# Redesigning an antibody Fv against SHANK2

The target was SH3 and multiple ankyrin repeat domains protein 2 (SHANK2).

Target sequence: TKPVHLWTKPDVADWLESLNWGEHKEAFMDNEIDGSHLPNLQKEDLIDLGVTRVGHRMNIERALKQLLDR

Starting Fv, numbered sequentially along each chain: VH: EVQLVESGGGVVQPGGSLRLSCAASGFTVSNNRMHWVRQAPGKGLEWVSVIGAGSGSTYYADSVKGRFSISRDDSKNSLYLQMNSLRTEDTALYYCAKIMANPRLGLPLPAGPMDVWGQGTTVTVSS VL: QSVLTQPPSASGTPGQRVTISCSGSSSNIGAFRVNWYQQLPGTAPKLLIYSNNKRPSGVPDRFSGSKSGTSASLAISGLQSEDEADYYCAAWDNSLRAVFGGGTKLTVL

All structures and outcomes here are model predictions, untested by experiment.

## Round 1

Heavy-chain Ser55Gly/Ser57Phe was predicted to bind about as well as the starting baseline and was not kept. These CDR-H2 serines had only grazed the target near Asp30. Gly55 made no steady contact, and Phe57 gained no real packing despite its size.

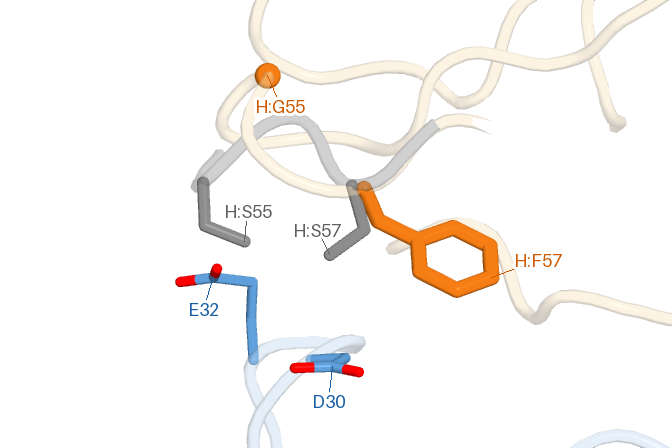
Heavy-chain Ser55Gly/Ser57Phe near target Asp30 and Glu32, with old side chains gray, new ones orange and target residues blue. These views use one predicted model apiece and draw its polar contacts as dashes; the description keeps to bonds found in a majority of the models.

## Round 2

For heavy-chain Asn31Asp/Asn102Asp/Ala111Gly, the prediction was a large loss of affinity, with no reliable bound structure. In CDR-H3, Asn102 had hydrogen-bonded to target Asp45, and Ala111 had rested on target Asp48. Extra negative charge beside these acids may have been repelled, though no mutation was tested alone.

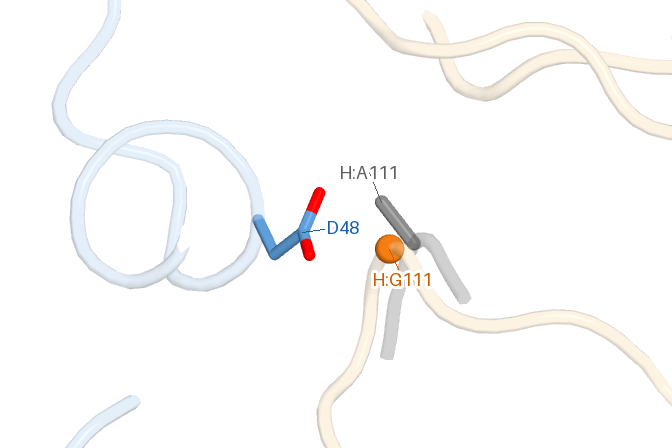
Heavy-chain Ala111Gly beside target Asp48.

## Round 3

With heavy-chain Ser57Asn/Leu107Ile/Ala111Ser, binding was expected to fall below the baseline. Asn57 gained a hydrogen bond to target Asp30, but Ile107 kept only target His37, losing leucine's contact with Glu32. Ser111 still hydrogen-bonded to target Asp48, without alanine's packing or backbone-to-backbone pairing. The new polar contacts apparently did not repay those losses.

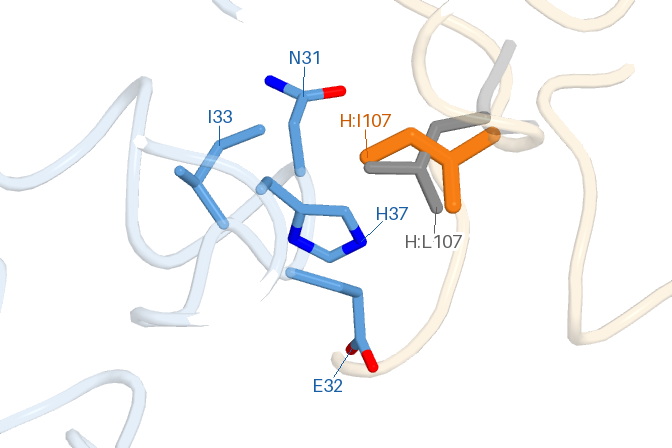
Heavy-chain Leu107Ile among target Asn31, Glu32, Ile33 and His37.

## Round 4

Heavy-chain Pro110Ala/Ala111Gly was predicted to bind more tightly and became the baseline. Pro110 had lain against target Asn31, Asp48 and Leu49. Ala110 gave up that packing but formed a backbone hydrogen bond to target Asn31, while Gly111 kept the backbone pairing with Asp48. Unlike proline, alanine has a backbone NH and lets the loop adjust, which may explain the gain.

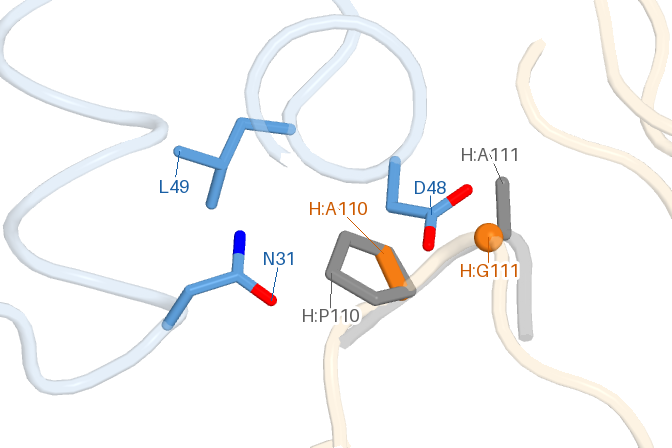
Heavy-chain Pro110Ala/Ala111Gly near target Asn31, Asp48 and Leu49.

## Round 5

Heavy-chain Gly54Asn/Gly111Tyr looked like an improvement in the model and was carried forward. Gly54 had hardly reached target Glu32, whereas Asn54 packed against it and hydrogen-bonded to it. Tyr111 preserved the backbone pairing and spread its ring over target Asp48, Leu49 and Gly50. Either addition could have outweighed the contacts lost elsewhere with target Asp30 and Asp45.

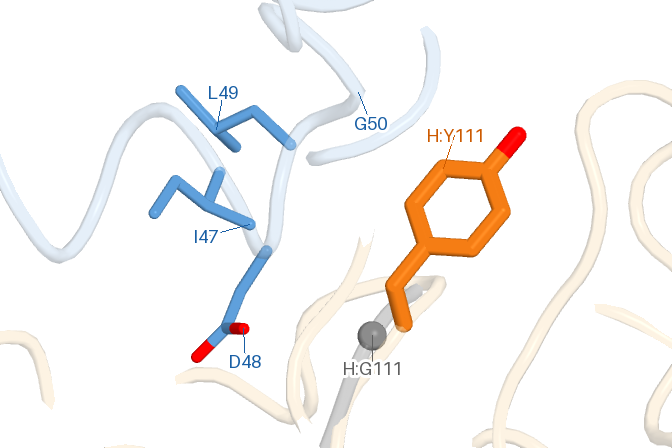
Heavy-chain Gly111Tyr beside target Ile47, Asp48, Leu49 and Gly50.

## Round 6

Heavy-chain Asn102Arg/Leu107Trp behaved as a severely compromised binder in the model. Arg102 replaced a hydrogen bond with salt bridges to target Glu44, Asp45 and Asp48, and Trp107 left target His37 for Glu32 and the Asn31 backbone. Meanwhile, heavy-chain Arg33 and Asn54 lost their hydrogen bonds to target Asn31 and Glu32, respectively. The added bulk may have disturbed the fit despite the complementary charge.

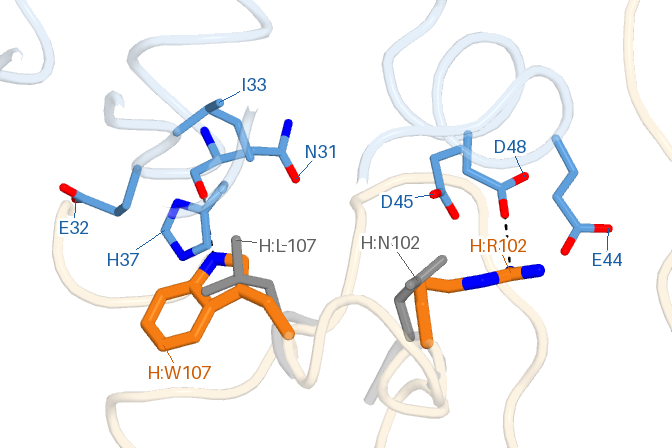
Heavy-chain Asn102Arg/Leu107Trp with target Asn31, Glu32, His37, Glu44, Asp45 and Asp48.

## Round 7

Heavy-chain Ala110Arg/Pro113Gly with light-chain Leu96His was computed to reduce affinity sharply. Arg110 bonded to the backbone of target Asp48 and Leu49, but both it and heavy-chain Arg33 lost their hydrogen bonds to target Asn31. The other mutated positions made no steady target contact before or after, although they could have altered loop shape.

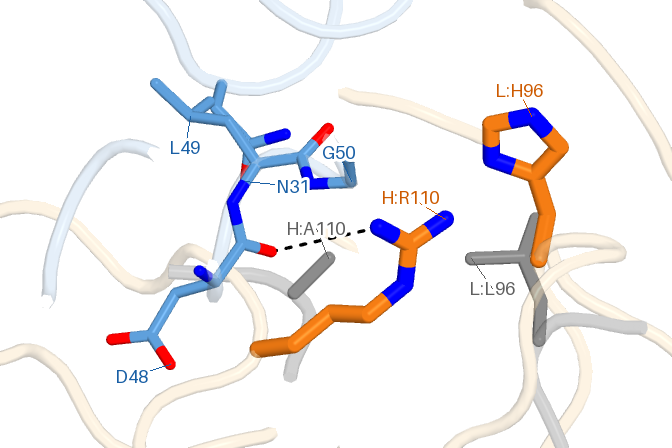
Heavy-chain Ala110Arg and light-chain Leu96His, shown with target Asn31, Asp48, Leu49 and Gly50.

## Round 8

With heavy-chain Arg104Met and light-chain Arg33Asn, binding was expected to stay level, so the baseline stood. Met104 lost the salt bridges to target Glu44 and Asp45 and settled against Asn40. In CDR-L1, Asn33 also gave up salt bridges, but hydrogen-bonded to target Asp48 and retained the Glu44 backbone bond and Ile47 packing. These charge pairs therefore seemed replaceable.

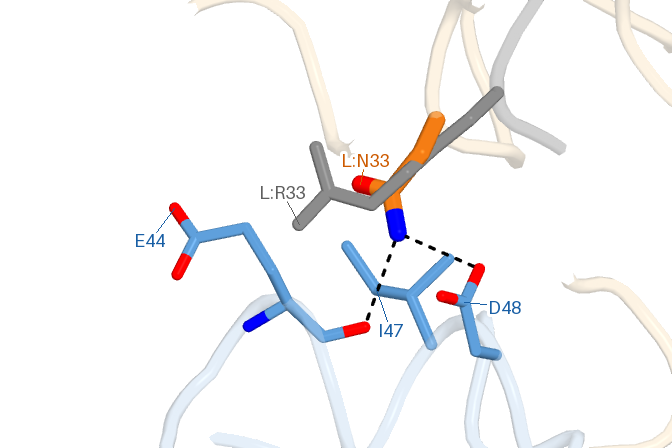
Light-chain Arg33Asn near target Glu44, Ile47 and Asp48.

## Round 9

Heavy-chain Asn54Arg/Ala110Ile/Tyr111Gly was predicted to bind far more loosely. Arg54 only brushed target Glu32, despite their opposite charges. Ile110 held on to target Asn31, but neither it nor Gly111 paired with the Asp48 backbone, and the tyrosine's packing vanished. Since Gly111 had supported that pairing beside Ala110, the branched isoleucine may have contributed.

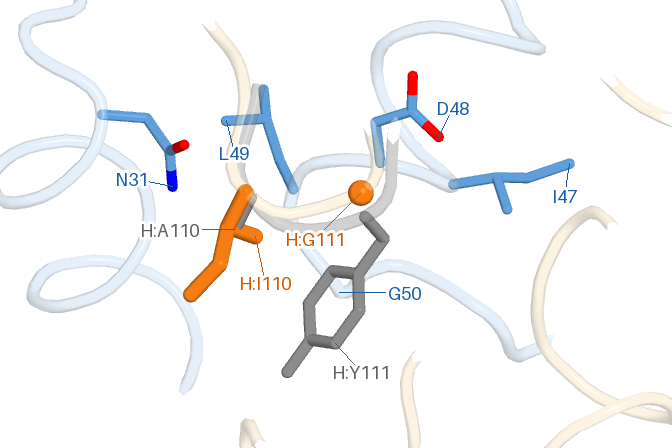
Heavy-chain Ala110Ile/Tyr111Gly near target Asn31, Asp48, Leu49 and Gly50.

## Round 10

Heavy-chain Leu107Phe/Ala110Gly looked like a large step backward in the prediction. Phe107 added target Ile33 to its His37 contact, but Gly110 lost the backbone bond to target Asp48, and heavy-chain Arg33 lost its bond to target Asn31. A looser loop or displacement by the ring could have been responsible.

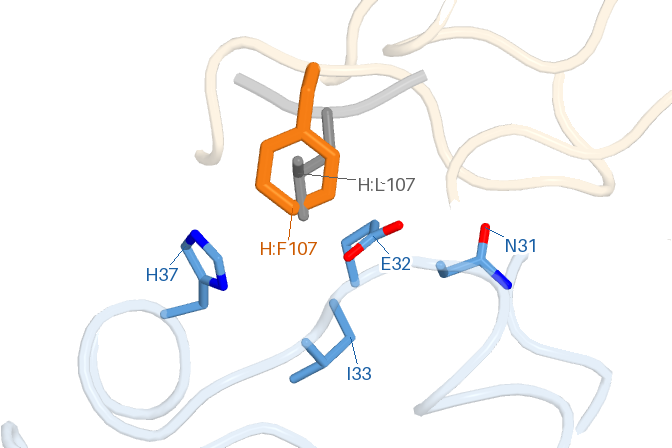
Heavy-chain Leu107Phe among target Asn31, Glu32, Ile33 and His37.

## Round 11

Heavy-chain Asn54Tyr/Pro108Met/Leu109Arg was modelled as a much poorer binder, with no trustworthy placement on the target. Pro108 had made little contact, but Asn54 had engaged target Glu32, and Leu109 had nestled against target Asn31, Asp48 and Leu49. Burying a charge there, or removing the proline's constraint, may have been costly.

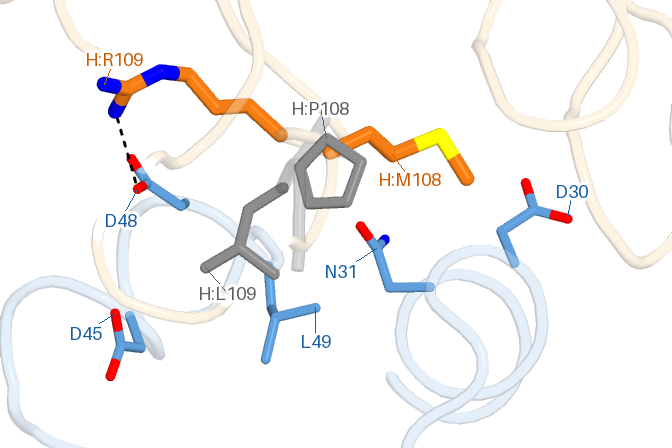
Heavy-chain Pro108Met/Leu109Arg near target Asn31, Asp45, Asp48 and Leu49.

## Round 12

For heavy-chain Asn54Lys/Ala110Pro, the prediction was a steep drop in affinity. Lys54 packed against target Glu32 without asparagine's hydrogen bond. Pro110 regained its original packing but lost the backbone bonds to target Asn31 and Asp48, consistent with the reading of round 4.

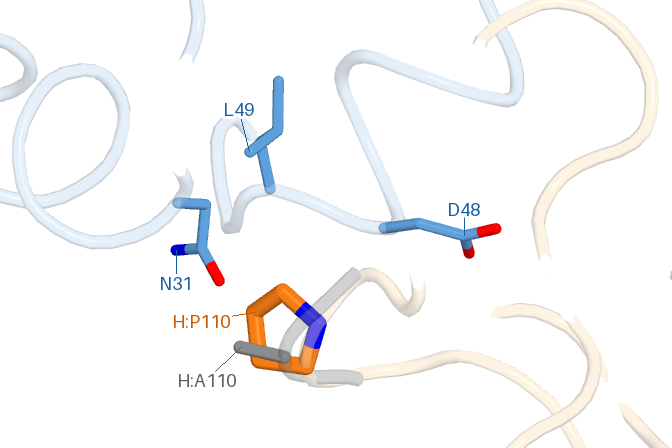
Heavy-chain Ala110Pro beside target Asn31, Asp48 and Leu49.

## Round 13

With heavy-chain Arg104Tyr/Leu105Trp, binding was expected to decrease greatly, and the model could not place the Fv confidently. Arg104 had paired with target Glu44 and Asp45, while Leu105 had fitted against target His37, Asn40 and Leu41. Round 8 had tolerated losing the arginine, so crowding by the rings seemed likelier than lost charge alone.

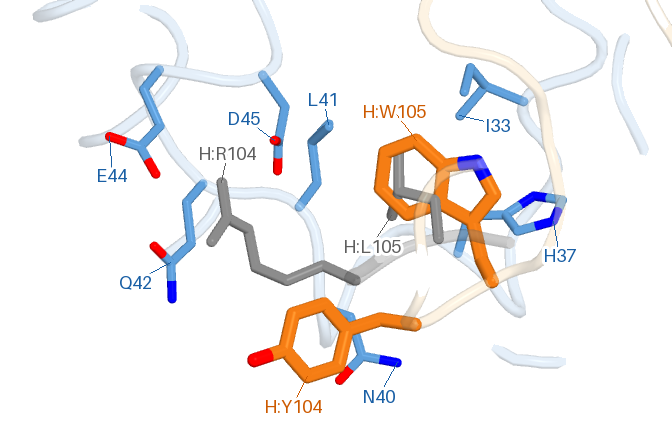
Heavy-chain Arg104Tyr/Leu105Trp laid onto the baseline's pose, near target His37, Asn40, Leu41, Glu44 and Asp45.

## Round 14

Heavy-chain Arg33Tyr/Asn54Lys with light-chain Arg33Tyr was predicted to bind more tightly and became the baseline. In CDR-H1, heavy-chain Tyr33 lost a salt bridge but preserved the hydrogen bonds to target Asn31 and the Asp30 backbone. Light-chain Tyr33 also shed its salt bridges, keeping the bond to the target Glu44 backbone and packing on Ile47 and Asp48. Tyrosine may offer such bonds at a lower cost of burial than arginine.

Lys54 again simply packed against target Glu32. Its presence here pointed to Pro110 as the likelier problem in round 12.

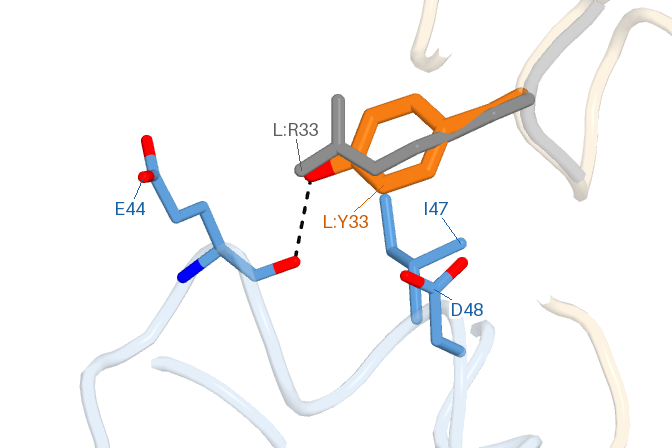
Light-chain Arg33Tyr beside target Glu44, Ile47 and Asp48.

## Round 15

Heavy-chain Arg104His/Ala110Asn with light-chain Ala31Gln looked like a step backward in the model. His104 traded salt bridges for hydrogen bonds to target Gln42 and Asp45, and light-chain Gln31 added a hydrogen bond to target Thr52. Asn110, however, lost the backbone pairing with target Asp48, a plausible cost shared with rounds 9, 10 and 12.

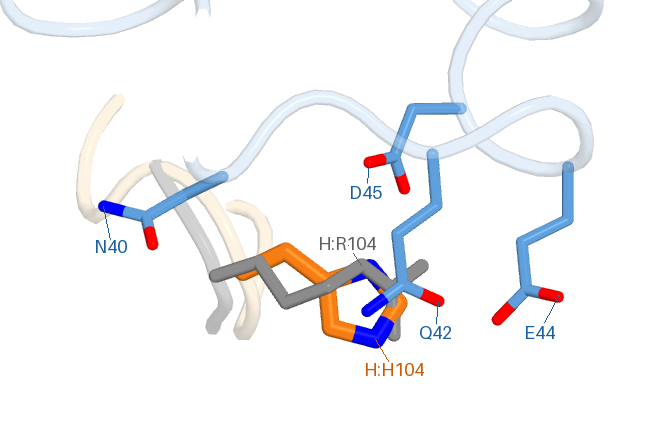
Heavy-chain Arg104His near target Asn40, Gln42, Glu44 and Asp45.

## Round 16

Heavy-chain Lys54Asn/Pro108Leu/Leu109Tyr was predicted to be a badly compromised binder and yielded no dependable complex. Asn54 had served in an earlier baseline, so suspicion fell on CDR-H3. As in round 11, the proline was gone and a larger residue replaced the leucine that had sat against target Asn31, Asp48 and Leu49.

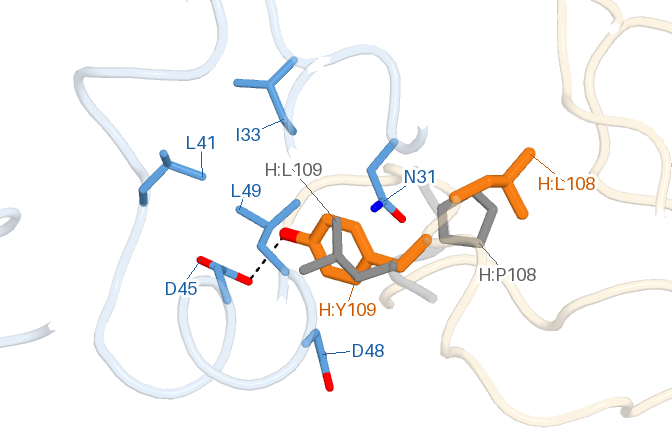
Heavy-chain Pro108Leu/Leu109Tyr near target Asn31, Asp45, Asp48 and Leu49.

## Round 17

Heavy-chain Leu109Ile/Tyr111Leu was computed to be strongly affinity-reducing, again without a credible bound structure. Both original residues had packed against target Asp48 and Leu49. The replacements were hydrophobic, so shape may have mattered: isoleucine branches closer to the backbone, and leucine lacks tyrosine's flat ring.

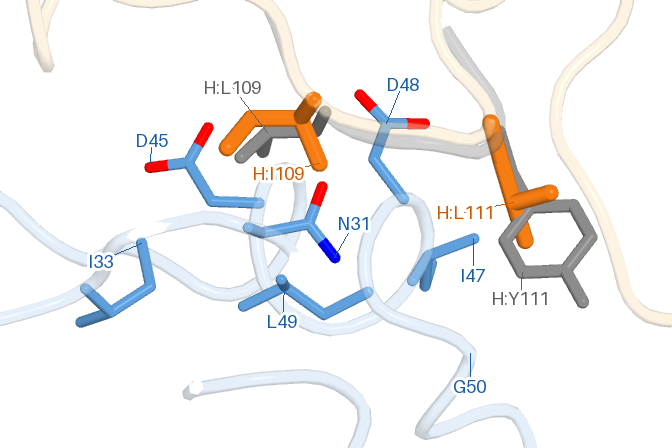
Heavy-chain Leu109Ile/Tyr111Leu near target Asn31, Asp48, Leu49 and Gly50.

## The best design

The round 14 design was best overall, with a confidently modelled interface and far better predicted binding than the start. It carried heavy-chain Arg33Tyr/Gly54Lys/Pro110Ala/Ala111Tyr and light-chain Arg33Tyr.

Final sequence: VH: EVQLVESGGGVVQPGGSLRLSCAASGFTVSNNYMHWVRQAPGKGLEWVSVIGAKSGSTYYADSVKGRFSISRDDSKNSLYLQMNSLRTEDTALYYCAKIMANPRLGLPLAYGPMDVWGQGTTVTVSS VL: QSVLTQPPSASGTPGQRVTISCSGSSSNIGAFYVNWYQQLPGTAPKLLIYSNNKRPSGVPDRFSGSKSGTSASLAISGLQSEDEADYYCAAWDNSLRAVFGGGTKLTVL

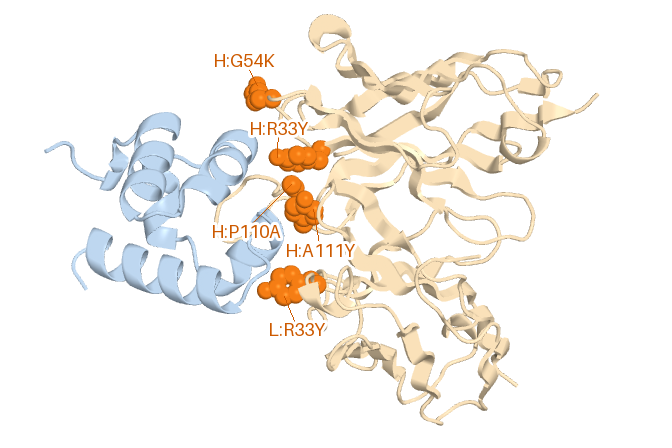
The final complex, with the target pale blue, the binder pale orange and side chains that differ from the start as orange spheres.

## What this target wants from a binder

The predictions favored a closely fitted heavy-chain CDR-H3. Ala110 bonded through its backbone to target Asn31 and Asp48, and Tyr111 paired with the Asp48 backbone while covering Leu49 and Gly50. Leucines suited heavy-chain positions 105 and 107, at target His37, and position 109, at Leu49. Heavy-chain Asn102 and Arg104 met the acidic patch around target Asp45, though the arginine appeared replaceable.

Around that loop, the predictions favored tyrosine at position 33 of both chains, combining a ring with hydrogen bonding. Heavy-chain position 54 accommodated lysine or asparagine against target Glu32, while light-chain Ala31 and Phe32 supplied nonpolar packing on target Thr52.

They argued against replacing heavy-chain Ala110, the CDR-H3 leucines or the Pro108 beside them, and against adding acids or relying on extra salt bridges to this acidic surface. Because every round combined mutations, these single-position preferences remain inferences.